Designing a minibinder against a Devosiaceae STAS domain

A glutamine stands at the centre of this site, a polar side chain on a helical surface rich in alanine and serine. The target is a STAS domain-containing protein from Devosiaceae, and the binder has 72 residues in three helices.

Target sequence: MTGKREHTLVITGDAGIKSAAEVATGLKDALASYNKVCVDTRTLTAADISTVQSLLAARSSAAAQGKSLLMAVPLGVPLSAVLQAAGFLAASQVHRDFWIPSSDQP

Starting binder: SDESDEELEEKLKELLQPLVAAFEKRKDDPNDEEILKEYAKSLKAAYEVLGGDVSDERMERIIKKYMEKIAA

Predicted structure:
């Protein structure tokens, strides 16, 4: 077990456009404090395309800083529904593994 | 800011892809001003995660230009 520089950020409630600034701040603060951030969405009650965009932006921001942002599985139901409706879970999607990690997890 | 629309679009490239999918799945008209404003707010919020800040009107223009480009 390696030492902890990891953090689980729980996003709960409505993560859609009305909360976008709060979601953005939470992601930015977590990435400022930790090298590896795992985002837990299981308690979301709502999500929309702004939720997806914020998470992709956070992934890109983490990569630019030499840090890591991962999605905890399983995804919250509202987020999963948005991703499926927008086609992001299709096998051909470039970010599919970000949303649905492969079976080679321990 | 002094950056061109093309430079800003490149910074936003991965964030613009979800909007393409939303337009296709929802059958939204990118020329509909209310829908465009909604998507601009969404894109602006995501750009703030990247550390950026631009006006709503500029985001609307970027989305419109991007959608026109991929339709051509």
């Amino acid at each position: 077990m390696t030492g902890k520089r990891e953090h689980t950020l729980v996003i709960t409630g409505d993560a859609g456009i009305k909360s976008a600034a709060e979601v953005a701040t939470g992601l930015k603060d977590a990435l400022a404090s930790y090298n590896k951030v795992c985002v837990d969405t299981r308690t979301l009650t709502a999500a929309d395309i702004s939720t997806v965009q914020s998470l992709l932006a956070a992934r890109s921001s983490a990569a630019a800083q030499g840090k890591s942002l991962l999605m905890a599985v399983p995804l919250g139901v509202p987020l999963s529904a948005v991703l499926q409706a927008a086609g992001f879970l299709a096998a051909s999607q470039v970010h599919r593994d970000f949303w649905i990690p492969s079976s080679d997890q321990p | 800011s002094d950056e061109s629309d093309e430079e800003l679009e490149e910074k936003l490239k991965e964030l613009l892809q979800p909007l393409v999918a939303a337009f296709e799945k929802r059958k939204d008209d990118p020329n509909d001003e209310e829908i465009l404003k909604e998507y601009a707010k969404s894109l602006k919020a995501a750009y703030e995660v990247l550390g950026g800040d631009v006006s709503d009107e500029r985001m609307e223009r970027i989305i419109k230009k991007y959608m026109e480009k991929i339709a051509a």

All structures and binding effects here are computed, so however reasonable they look, they remain unmeasured predictions.

1. S42A+V49I+L50K gives a predicted gain over the starting design. Binder I49 keeps valine's contacts with target A24, A57 and A58, adds L27 and S54, and makes a backbone hydrogen bond to S61. Its extra carbon plausibly fills this shallow hollow better, though the substitutions are not separated. Binder A42 gives up serine's hydrogen bond to target Q53 and reaches I17, while K50 retains leucine's contacts with A57 and S60. This variant becomes the running best.

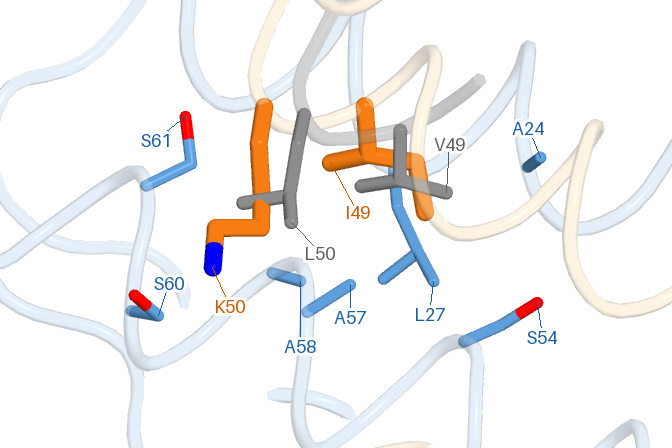
V49I and L50K beside target A24, L27, A57 and S60, with old side chains gray, new ones orange and target residues blue. Each close-up shows one of several predicted models, with close polar atoms joined by dashes; the discussion ignores those that don't recur across predictions.

2. With P18A+Y39Q, predicted affinity is higher. Binder A18 meets target I49 and F88 as proline did, and alanine generally suits a helix better. Binder Q39 only grazes target I17 and I49, whereas tyrosine rested against I49. No firm contact is added, so helix stability is one possible explanation. Both substitutions are kept.

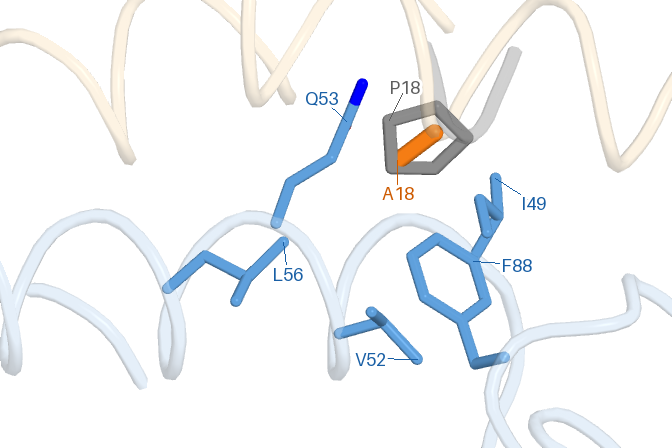
P18A near target I49, Q53 and F88.

3. K25E+L36M+A71L leaves predicted affinity about level. Binder E25 reverses a charge, keeping target A85 but losing A86, and positions 36 and 71 lie off the interface. The running best stands.

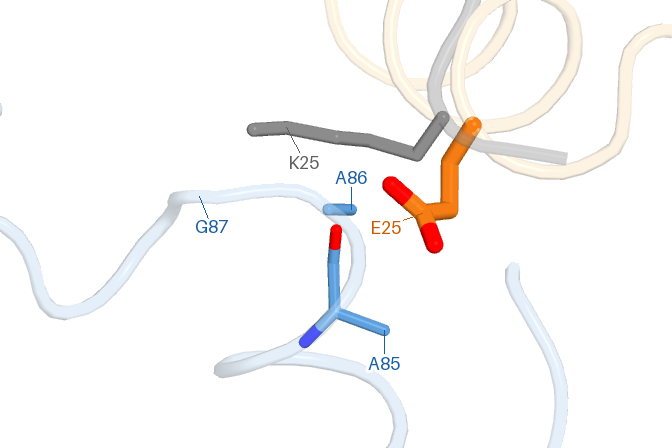
K25E beside target A85, A86 and G87.

4. L15D+E38L+A45V brings a large predicted loss and is dropped. The variant cannot be placed reliably on the target. In the running best, binder L15 lies against target Q53, L56 and A57, a largely nonpolar patch that should suit aspartate poorly. Binder E38 touches target I17, and A45 skims A20, A21 and A24, where branched valine may not fit.

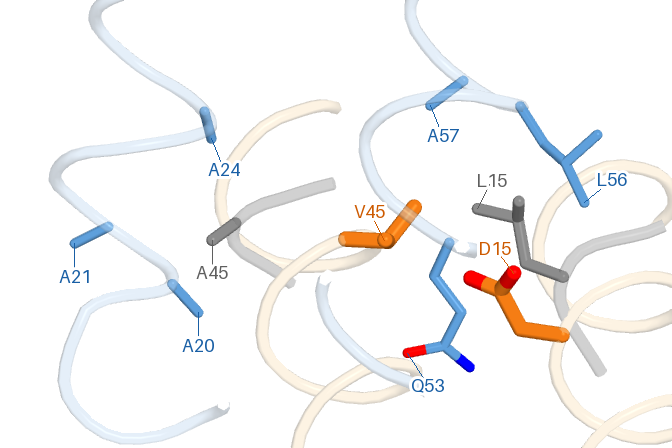
L15D and A45V laid onto the earlier design's pose, near target A20, A24, Q53 and L56.

5. For A18L+A21V+A42D, predicted affinity is much lower. Binder L18 trades target I49 for V52 and Q53 while keeping F88, and V21 presses more firmly on A86. Binder D42 leaves target I17 for A20 and S50, bringing a charge with no evident partner. Contacts persist, but the larger side chains may disturb a close fit. None is kept.

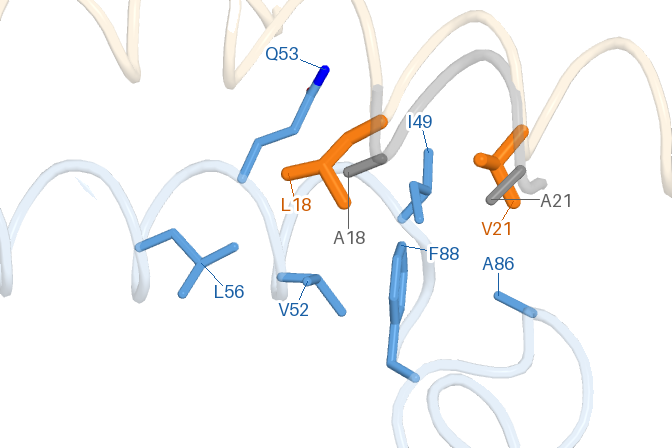
A18L and A21V among target I49, V52, A86 and F88.

6. A large predicted loss follows E14I+L15A+Q39L, which is discarded. No dependable complex emerges, so only the old contacts can guide us. Isoleucine cannot reproduce binder E14's side-chain hydrogen bonding beside target H95, and alanine is probably too short to cover L15's patch. Binder Q39 had only a faint contact to lose.

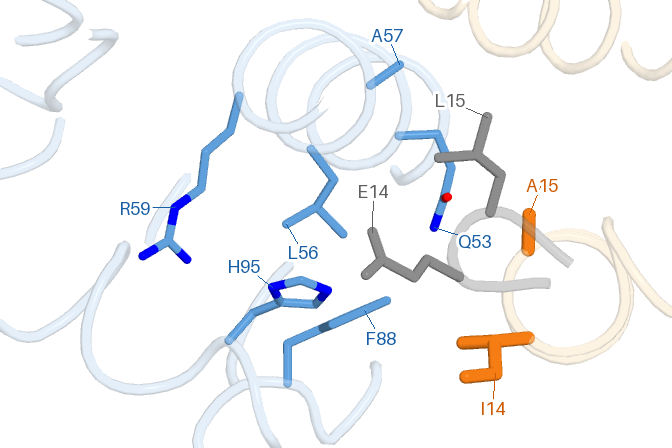
L15A and E14I near target Q53, L56, A57 and H95.

7. E24K+K25E+I35D produces a predicted gain and becomes the running best. Binder positions 24 and 35 make no lasting contact with the target. E25 again holds target A85 and loses A86, while binder Q39 settles against target I17. K25E also appeared in the neutral variant 3, which points toward its companions or the combination. The contacts offer little explanation.

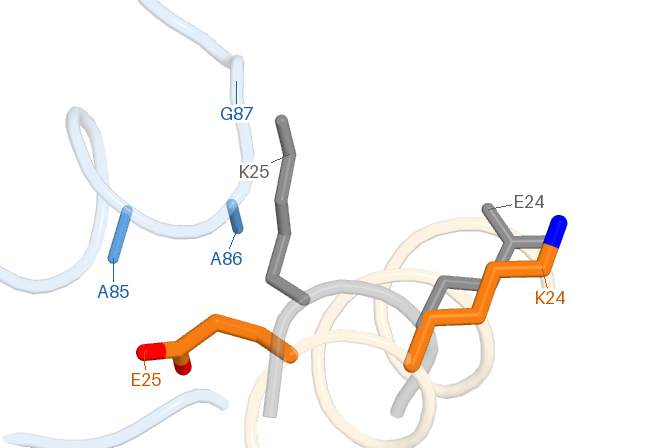
K25E and E24K, with target A85, A86 and G87.

8. M67L+I70V makes no appreciable difference to predicted affinity. Both substitutions preserve nonpolar character in the binder's third helix, away from the target. Binder A21 gains contact with target A86, but the variant is not retained.

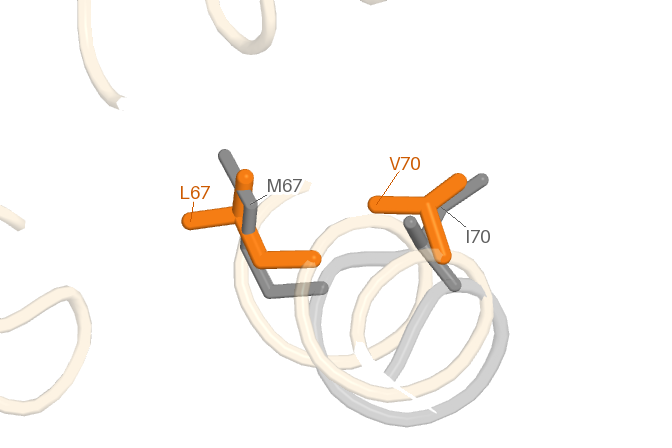
M67L and I70V, with no target residue near enough to draw.

9. Predicted affinity is lower with A45S+E48Q+I49L. Binder L49 keeps all of isoleucine's contacts and adds target K28, while Q48 loses glutamate's light touch on that lysine. Binder S45 skims the same target alanines as before, now with a hydroxyl. A lost charge attraction, a poorly placed polar group or leucine's different shape could each contribute. The running best is unchanged.

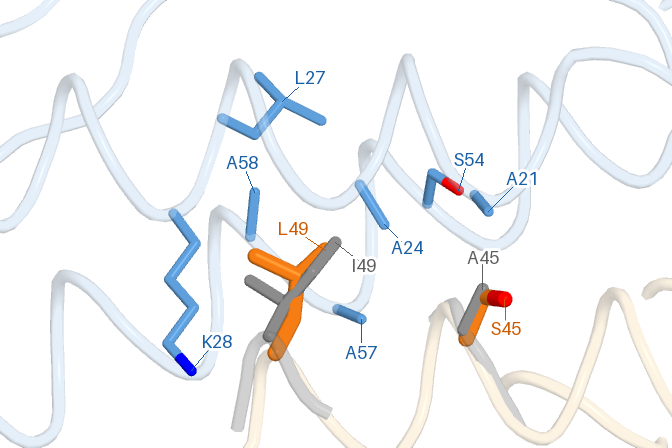
I49L and A45S facing target A21, A24, L27, K28 and A57.

10. E38L+K65R is about neutral for predicted affinity and is set aside. Binder L38 contacts target I17, as glutamate could through its carbon stem, and position 65 is outside the interface. Leucine therefore looks tolerated at 38, making L15D or A45V the likelier trouble in variant 4.

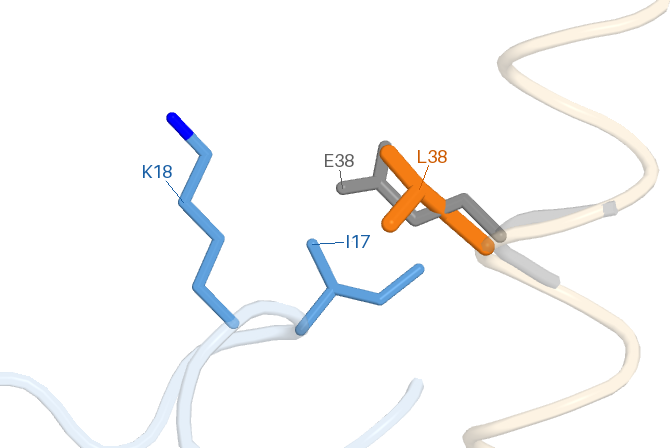
E38L beside target I17 and K18.

11. With L15I+A45E comes a large predicted loss. Binder I15 touches target Q53 and A57 but lacks leucine's backbone hydrogen bond to Q53. Binder E45 pushes a charge against target A20 and A21, which cannot neutralize it. Elsewhere, binder A18 loses target I49 and Q39 loses I17, suggesting a shifted fit. Neither substitution is kept.

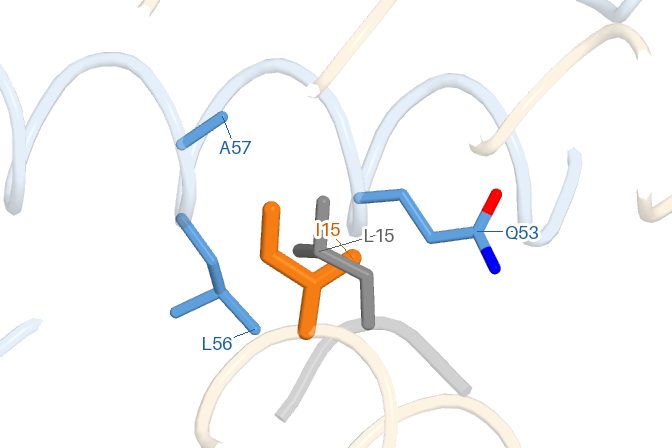
L15I against target Q53, L56 and A57.

12. A42Q+A45H makes predicted affinity much lower and is dropped. Binder Q42 keeps target I17, adds S50 and hydrogen-bonds to Q53, while H45 meets A20 and A21 more fully than alanine did. Binder Q39 again loses target I17. The likely reading is that bulk wedges apart closely approaching helices, at a cost the new hydrogen bond cannot repay.

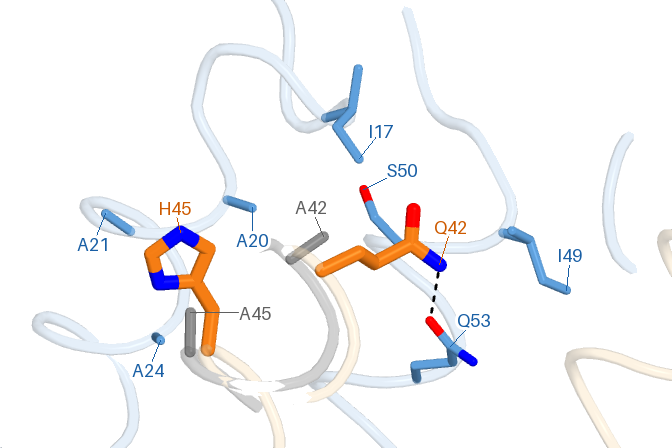
A42Q and A45H near target I17, A20, A21, S50 and Q53.

13. Predicted affinity is higher for E38L+K69R+A71L, the new running best. Binder L38 keeps glutamate's contact with target I17, and binder A21 gains target A86. Positions 69 and 71 remain clear of the target. E38L and A71L have each appeared in neutral variants, and so has the A86 contact, so the source of the gain is unclear.

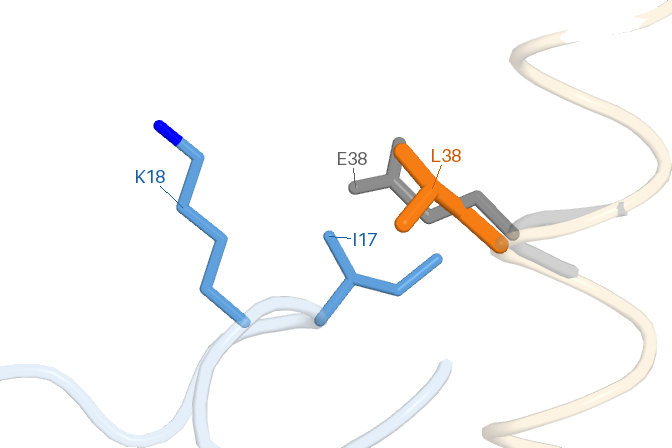
E38L next to target I17 and K18.

14. Predicted affinity hardly moves with D28V+L36M+I62V. None of these binder positions engages the target before or after, although binder Q39 slips away from target I17. The running best stays.

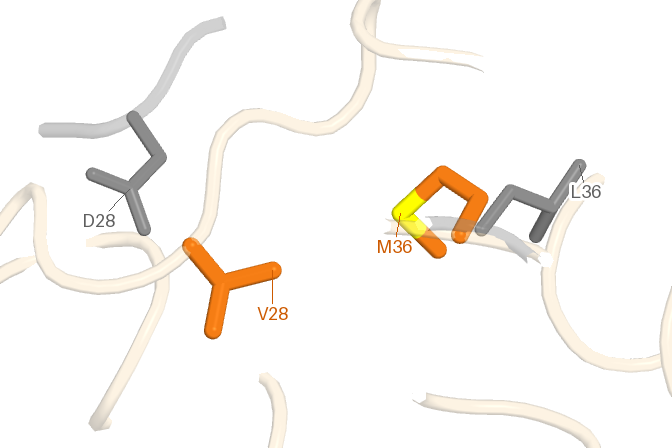
D28V and L36M, with the old binder laid onto the new pose and no target residue close enough to show.

15. V54A+D56E leaves predicted affinity essentially unchanged and is not adopted. One substitution shortens a binder loop residue, the other lengthens an acid in the third helix, and neither reaches the target.

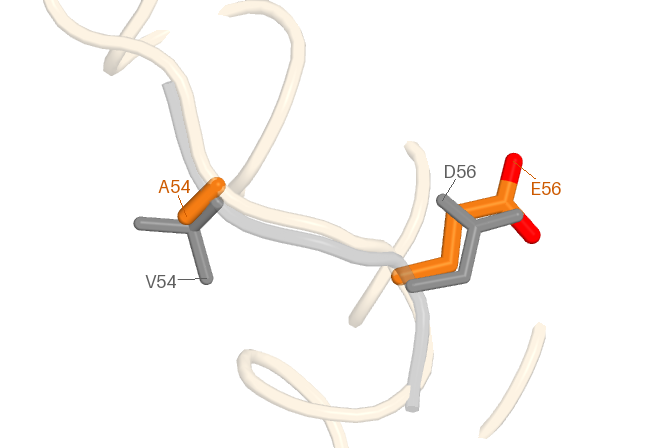
V54A and D56E, too far from the target for any of its residues to be drawn.

16. L19W+A22V+A46Y results in a large predicted loss and is dropped. The variant finds no trustworthy placement. In the running best, binder L19 grazes target I49 and Q53, A22 rests on I49, and A46 on Q53. Every substitution adds bulk around this central patch, so crowding is a reasonable inference.

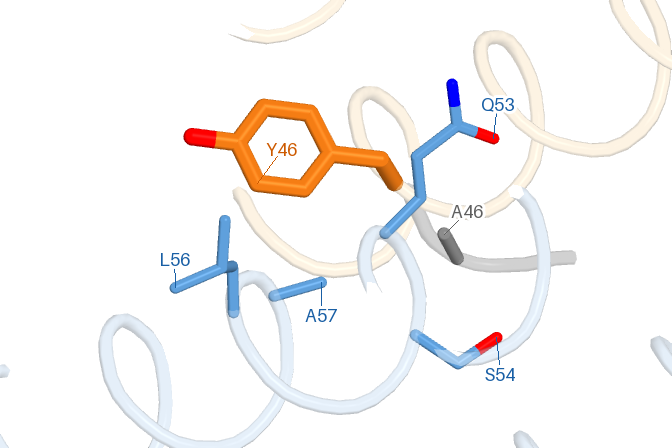
A46Y near target Q53, S54, L56 and A57.

The best design overall is variant 13, which accumulates the substitutions of variants 1, 2, 7 and 13. Its predicted affinity is much higher than that of the start, and its interface is modelled with confidence.

Final binder: SDESDEELEEKLKELLQALVAAFKERKDDPNDEEDLKLQAKALKAAYEIKGGDVSDERMERIIKKYMERILA

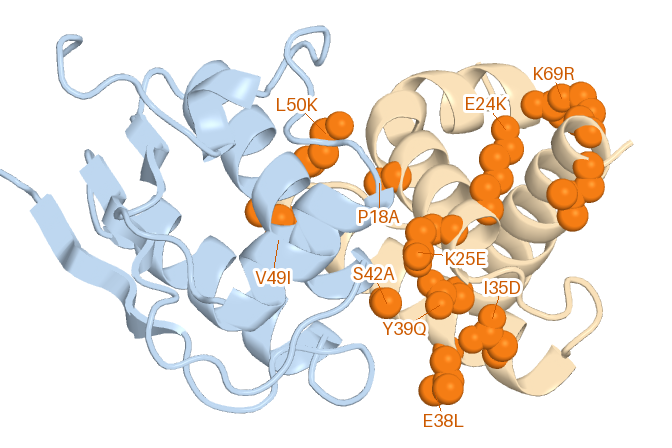
The final complex, with the target pale blue, the binder pale orange and side chains that differ from the start as orange spheres.

For this target, the predictions favor a close fit by the binder's first two helices, built around two aliphatic side chains. Leucine at binder 15 lies against target Q53 and A57, with a backbone hydrogen bond to Q53. Isoleucine at binder 49 fills the hollow lined by target A24, L27, S54, A57 and A58. At the edges, binder E14 hydrogen-bonds to target H95, E48 lies by K28, and L38 and Q39 cover I17, with glutamate also acceptable at 38.

Between these, the predictions favor alanine at binder 18, 21, 22, 42, 45 and 46. They argue against adding bulk or charge there, especially at 42 and 45, and against replacing L15, even with isoleucine. Because substitutions always come in groups, these preferences are inferences, strongest where several variants agree.